The starting design is a helical minibinder of 91 residues, modelled with its first two helices lying against a helical face of an HPt domain-containing protein from Cyanophyceae. All structures and binding outcomes here come from computation, not measurement.

Target: MARIEDSGDISLAEFINNHPEFNDLPILDLEVFQDLRLSIDDDLMFSDLVTIYLNSAETLIDEIQIALNNQDVGKFSISCHSLKSTSASIGARKLSYLCKFLEKTSKTGGFNNISIGYFYLIIKEYDQAIAKIQTNVISFMSSPPL

Starting design: SALKLLAFILRLFIDFARSPDDDEESDREARILYRIFKKFKRRLEDNPEMAPVLDRADDAMEEVLHADPGDGGEDGIRKLERAIDIISRLE

This is the structural model for those sequences.
Amino acid sequence: MARIEDSGDISLAEFINNHPEFNDLPILDLEVFQDLRLSIDDDLMFSDLVTIYLNSAETLIDEIQIALNNQDVGKFSISCHSLKSTSASIGARKLSYLCKFLEKTSKTGGFNNISIGYFYLIIKEYDQAIAKIQTNVISFMSSPPL
Amino acid sequence: SALKLLAFILRLFIDFARSPDDDEESDREARILYRIFKKFKRRLEDNPEMAPVLDRADDAMEEVLHADPGDGGEDGIRKLERAIDIISRLE
Repeated sequence: MARIEDSGDISLAEFINNHPEFNDLPILDLEVFQDLRLSIDDDLMFSDLVTIYLNSAETLIDEIQIALNNQDVGKFSISCHSLKSTSASIGARKLSYLCKFLEKTSKTGGFNNISIGYFYLIIKEYDQAIAKIQTNVISFMSSPPL
Repeated sequence: SALKLLAFILRLFIDFARSPDDDEESDREARILYRIFKKFKRRLEDNPEMAPVLDRADDAMEEVLHADPGDGGEDGIRKLERAIDIISRLE
């Protein structure tokens, strides 16, 4: 069922209301992101690792869309879990939080409380994370080591 | 931290190793991750706390990379998940 009254507008409003901390999370946690950069200690390799994350995330987002279209709760939950985990690791905290919520919600109620609006929110948060990641990678590569 | 970087590499590797299509792009990304892992391992192999999990992860990644599609790779993936659990406890 995909009526507007039952769609993501109502469900998203409840998500925002019940999860006020979501708005306070950073799109990209720079302490986490820079910790990874400094740990690898090779900015070209770090750039490769970032690219790999973005490719994995695009694949997982496609899988989430397909699972939602096919009403495949198991695949949806697994794909959300994977994207949650790698997003947390790179510092994409809004995206990770959203995926954690969707994984949990799908496991308890299937798609009853998951509208297509949540998929569009995943896309929005992913696009914002890309922009922040790319800006920070460019900044790192332009600023020689101190 | 080094532990967080290692966990991130392994999580990404598992994502590509589980690709249902086993396409050329997934294999390429997994091999790139393994090369990054090997450079990272070389920096850390003198640390006795890290050496066992690094060796376990290395063996598991090799097992996955050499497995036929749909065959043998699941054991390597399970070993990698165990390595991630170990890393989580070291943090």

The binder's first helix sets L5, F8 and L12 against a largely hydrophobic patch that includes target L36, I40, L49 and Y53. Its second helix runs alongside, with I32 and L33 meeting target I52, and I36 meeting target M45. Polar contacts line the edges. Each trial applies one or more swaps to the running best, initially this design.

What does F16Y do in the first helix, where the phenylalanine rests against target I52, N55 and S56? The predicted effect is neutral, so F16 stays. Tyrosine still touches target I52 and S56 and hydrogen bonds to the I52 backbone, but leaves N55, in what seems an even trade.

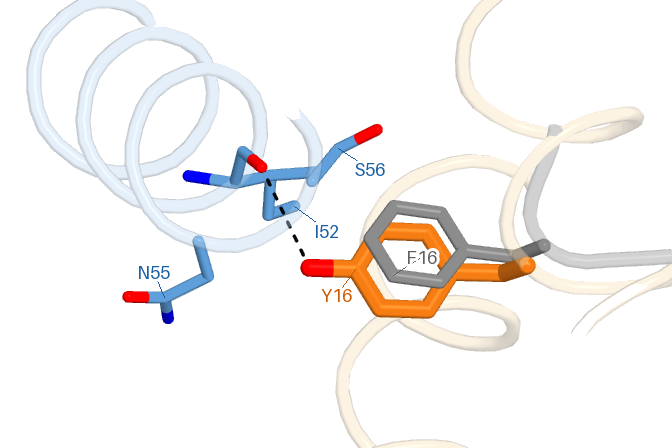
F16Y beside target I52, N55 and S56, with the old side chain gray, the new one orange and the target's residues blue. Each close-up shows one of several predicted models, with close polar atoms joined by dashes; some don't hold up in repeat predictions, and the text doesn't count them.

How about S1Q, at the binder's tip, where serine makes backbone hydrogen bonds with target D35 and S39? This swap is expected to hurt and is dropped. Glutamine only grazes target S39, and the missing bonds probably explain the cost.

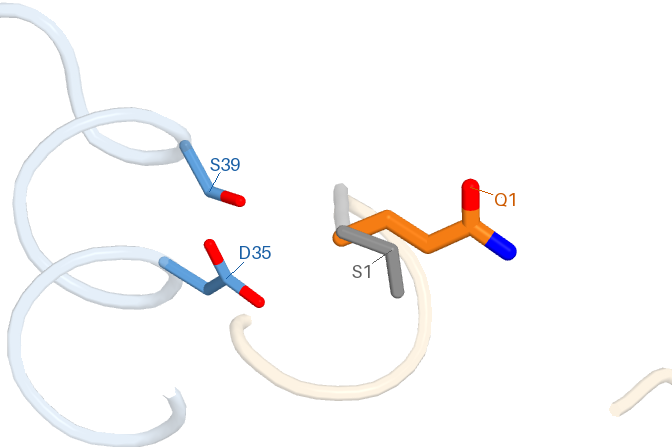
S1Q near target D35 and S39.

What comes of I36Y, replacing a second-helix isoleucine that leans on target M45? The score is essentially unchanged, and I36 remains. Tyrosine keeps that contact, reaches target D48 and L49, and hydrogen bonds to D48. Binder F8 loses touch with target L49, however, which may cancel the gain.

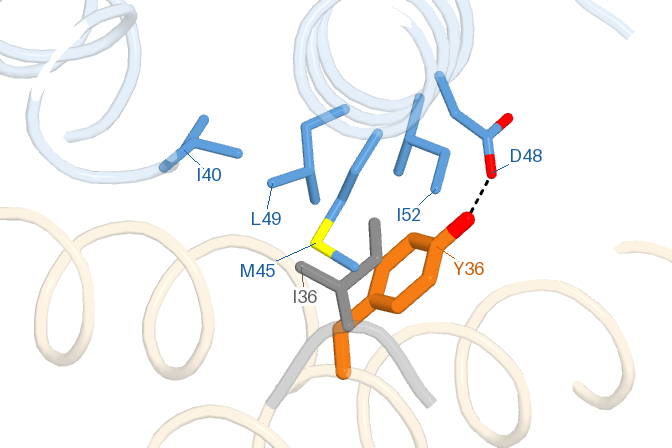
I36Y among target I40, M45, D48, L49 and I52.

What happens with S1L+L5F+L12K? Beforehand, S1 bonds to target D35 and S39, L5 nestles against target L36, S39 and I40, and L12 meets target Y53 and T86. The trio is predicted to destabilize the complex severely and is discarded. The binder shifts: L1 brushes target S89, F5 lies against target L36, L49 and S89, and K12 turns to target S56. Binder F8 loses target L36, L49 and I90. The new ring may displace F8, and lysine may suit a hydrophobic site poorly, but no swap can be blamed alone.

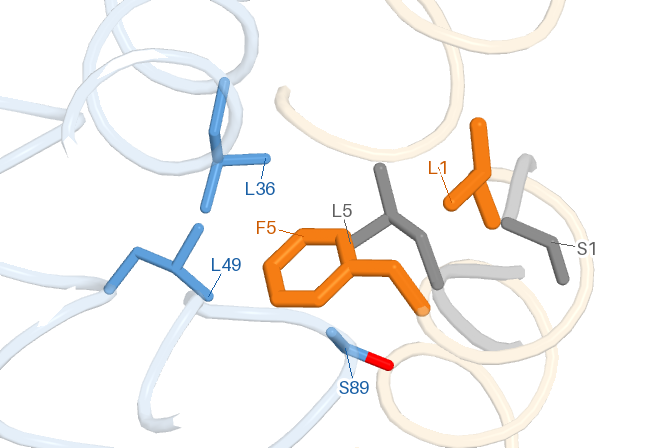
L5F and S1L with target L36, L49 and S89, the old binder laid onto the new pose.

Where does L12P+R35M+R43N lead? L12 touches target Y53 and T86. In the second helix, R35 has no lasting partner, while R43 bonds to the backbone of target S39 and I40. The variant is far inferior by the score and is set aside. It cannot be placed reliably on the target, so its contacts are unknown. Proline interrupts a helix's backbone hydrogen bonding, making L12P a plausible but unproven cause.

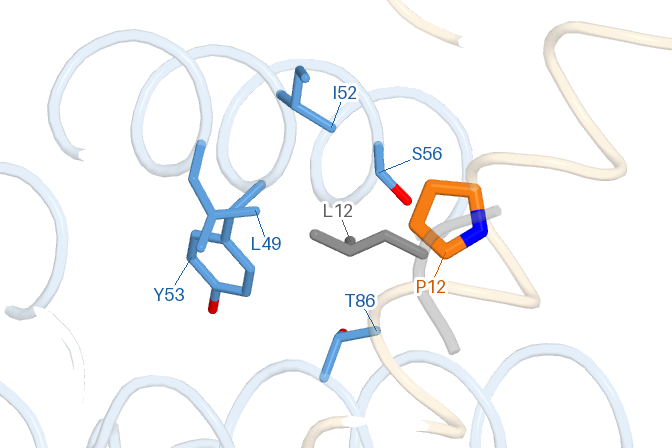
L12P with target L49, I52, Y53, S56 and T86.

What about D15N, at a first-helix aspartate that hydrogen bonds to target S56? The swap is predicted to stabilize the complex and joins the running best. Asparagine keeps that bond and adds one to target S82. Its amide can donate as well as accept hydrogen bonds, and is cheaper to shield from water than a charged carboxylate. Either property could favor it between these serines.

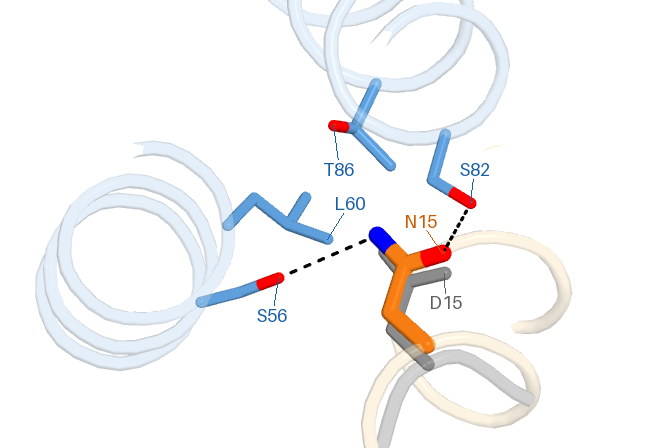
D15N among target S56, L60, S82 and T86.

Does R18L matter, a turn further along, where arginine only skims target S82? It is expected neither to help nor to hurt, and R18 stays. Leucine finds no consistent partner, suggesting that this position contributes little.

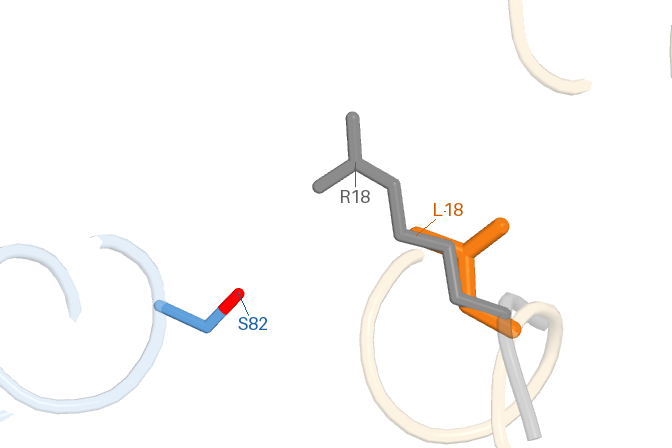
R18L near target S82.

How does F16A fare, removing the ring that lies against target I52, N55 and S56? It scores level with the running best and is not adopted. Alanine makes no lasting contact, while binder L12 picks up target I52. The ring appears dispensable, perhaps because its neighbor partly covers for it.

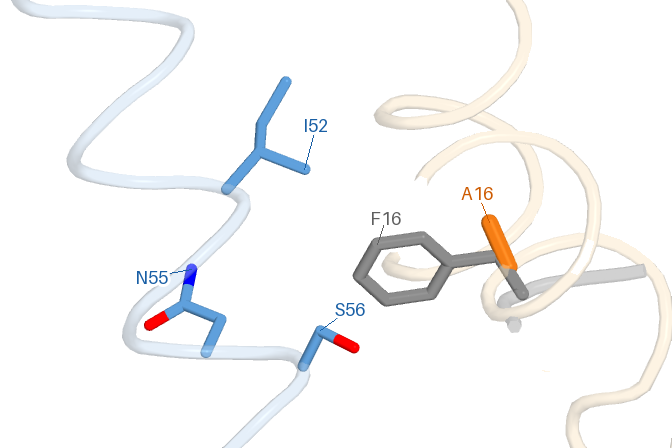
F16A beside target I52, N55 and S56.

What follows from L5A+R11Q+R43K? L5 sits against target L36, S39 and I40; R11, also in the first helix, touches target S85 and bonds to S89; and R43 bonds to the backbone of target S39 and I40. Predicted stability hardly moves, so the running best stands. A5 retains target S39 and I40, Q11 touches target S85 and T86, and K43 bonds to the backbone of target I40 and D41, forming a salt bridge with the latter. Target L49 passes from binder F8 and L12 to binder I9. These gains and losses may balance.

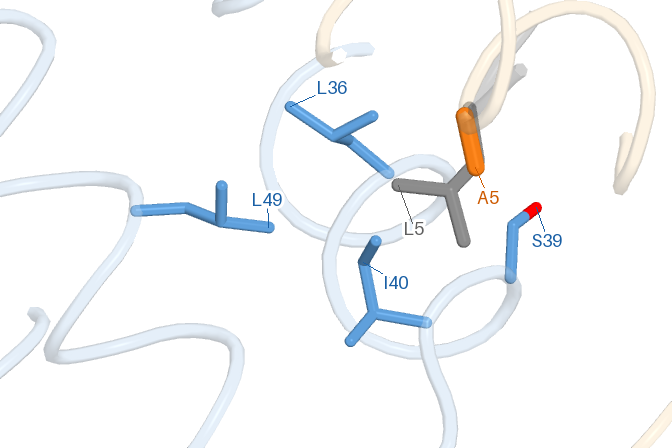
L5A with target L36, S39, I40 and L49.

What is the effect of S1H+F8S+R18H? S1 bonds to target D35 and S39, R18 grazes target S82, and F8 is surrounded by target L36, L49, Y53, T86, S89 and I90. The predicted effect is strongly negative, and all are dropped. Neither histidine engages the target, S8 bonds to the backbone of target S85, and the binder moves, pulling L5 off target S39 and I40. A small polar serine cannot fill the ring's pocket, which is probably the main loss, though replacing S1 was also costly by itself earlier.

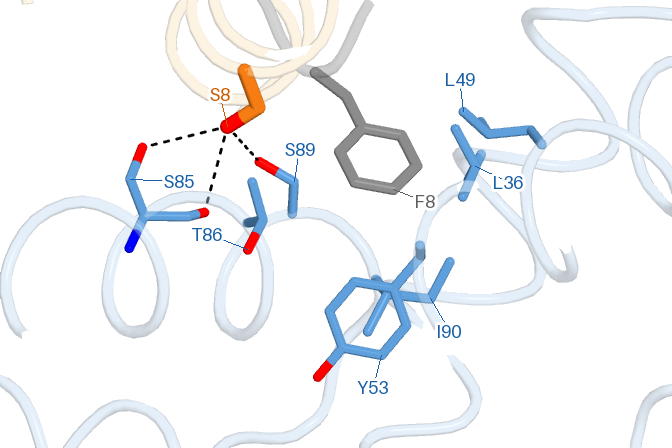
F8S among target L36, L49, Y53, S85, T86, S89 and I90.

How does the first helix respond to L5I+L12Q+F16Q? In the running best, L5 meets target L36, S39 and I40, L12 meets target L49, Y53 and T86, and F16 meets target I52, N55 and S56. The combination is expected to hurt badly and goes no further. I5 loses target I40, Q12 keeps only target T86, and Q16 makes just glancing contact. Binder F8 also parts from target Y53, and hydrogen bonds from binder S1 and R11 are lost. Since alanine is tolerated at 16, suspicion falls more on the polar residue at 12, although L5I could contribute.

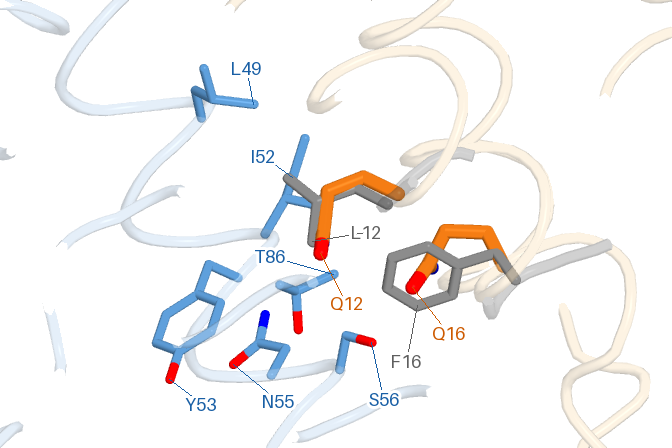
L12Q and F16Q with target L49, I52, Y53, N55, S56 and T86.

What does R11Q+D27R+E45K bring? R11 touches target S85 and bonds to S89, whereas D27 in the second helix and E45 in a loop have no regular target partners. The result is superior by the score, and all three swaps enter the running best. Q11 keeps target S85 but loses the bond, and R27 and K45 stay off the interface, so the contacts do not explain the gain. A less negative binder might suit this acidic target, but no individual swap can take the credit.

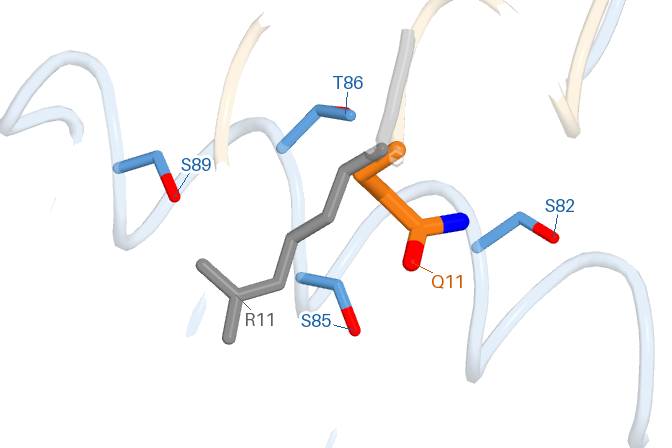
R11Q near target S82, S85, T86 and S89.

Does A51K make a difference, at a third-helix position clear of the target? The predicted effect is negligible, and alanine stays. Lysine makes no contact either, so extra positive charge here seems to offer little.

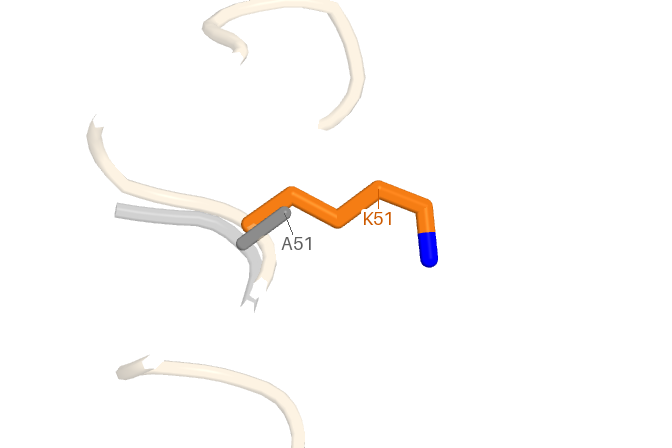
A51K, with no target residue close enough to draw.

And D68K, which reverses the charge of a loop residue away from the interface? By the score it is a tie, leaving D68 in place. The lysine also remains out of reach, suggesting that making the binder more positive is no general recipe.

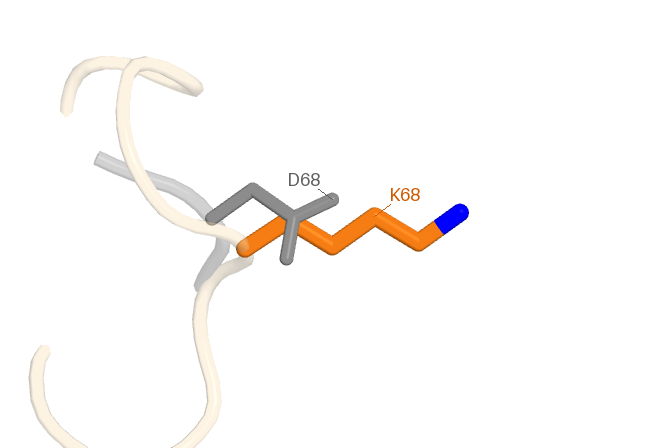
D68K, with no target residue near enough to show.

How does E29Q+K39H+R43K play out along the second helix? At this stage E29 touches target I52 and bonds to N55, K39 lies against target M45, and R43 bonds to the backbone of target S39. The set is predicted to destabilize the complex and is left behind. H39 keeps target M45, but Q29 only brushes its old partners and K43 skims target I40 and D41. Binder F16 regains contacts that had faded in the running best, while binder L12 loses target L49. Weaker polar anchoring at both ends of the helix may be responsible.

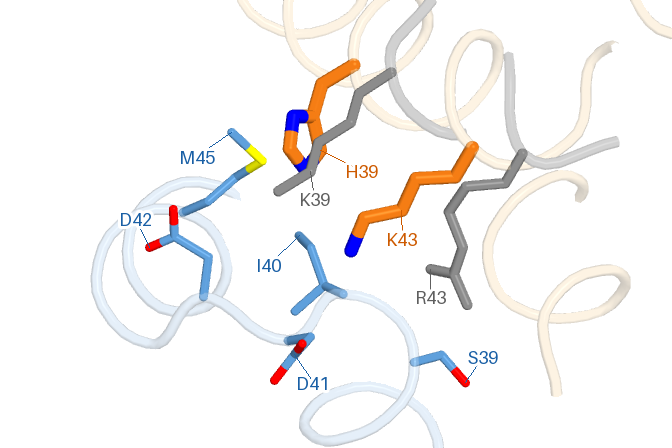
K39H and R43K with target S39, I40, D41, D42 and M45.

What results from A2P+E29Q+F40V? A2 grazes target S39 at the start of the first helix, E29 engages target I52 and N55, and F40 in the second helix rests on target I40. No appreciable change in stability is predicted, and the running best holds. P2 still grazes target S39, probably tolerated because proline fits a helix's first turn. Q29 loses its bond and V40 falls out of contact, while binder F16 and L12 change contacts as in the previous trial. E29Q and R43K have now each appeared in a neutral combination, so that trial's setback may reflect K39H or the swaps acting together.

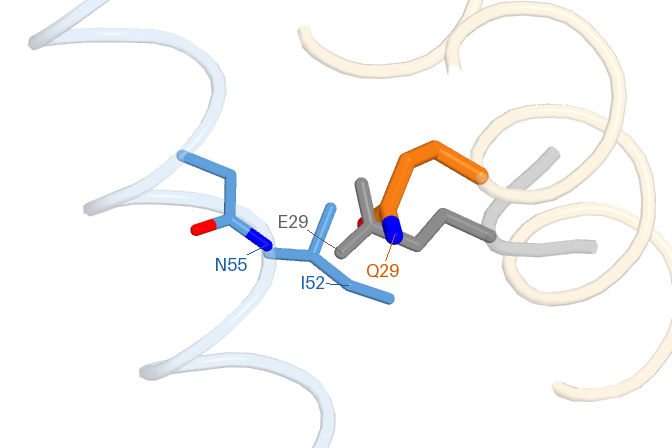
E29Q beside target I52 and N55.

The best design overall carries D15N+R11Q+D27R+E45K. It is superior to the start by the score, and its interface is predicted with confidence.

Final design: SALKLLAFILQLFINFARSPDDDEESRREARILYRIFKKFKRRLKDNPEMAPVLDRADDAMEEVLHADPGDGGEDGIRKLERAIDIISRLE

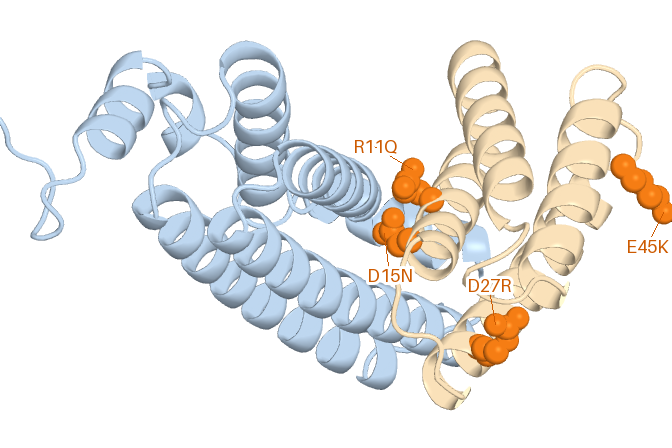
The whole final complex, with the target pale blue, the binder pale orange and side chains that differ from the start as orange spheres.

For this target, the predictions favor a hydrophobic center on the binder's first helix: an aromatic F8 in the pocket lined by target L36, L49, Y53 and I90, with a nonpolar L12 beside it. L5 extends that surface, though alanine is tolerated there in one combination. The evidence for all three comes from grouped swaps. On the second helix, binder I32, L33 and I36 provide nonpolar cover for target I52, M45 and I40.

At the edges, single swaps favor serine over glutamine at binder position 1, and neutral asparagine over aspartate at 15, where it bridges target S56 and S82. Binder Q11, R27 and K45 are favored as a set, while positions 16, 18, 36, 51 and 68 accept the single swaps tried without gain. The predictions argue against a small polar residue at 8, against a polar residue, a charge or proline at 12, and against disturbing binder E29, K39 and R43 all at once.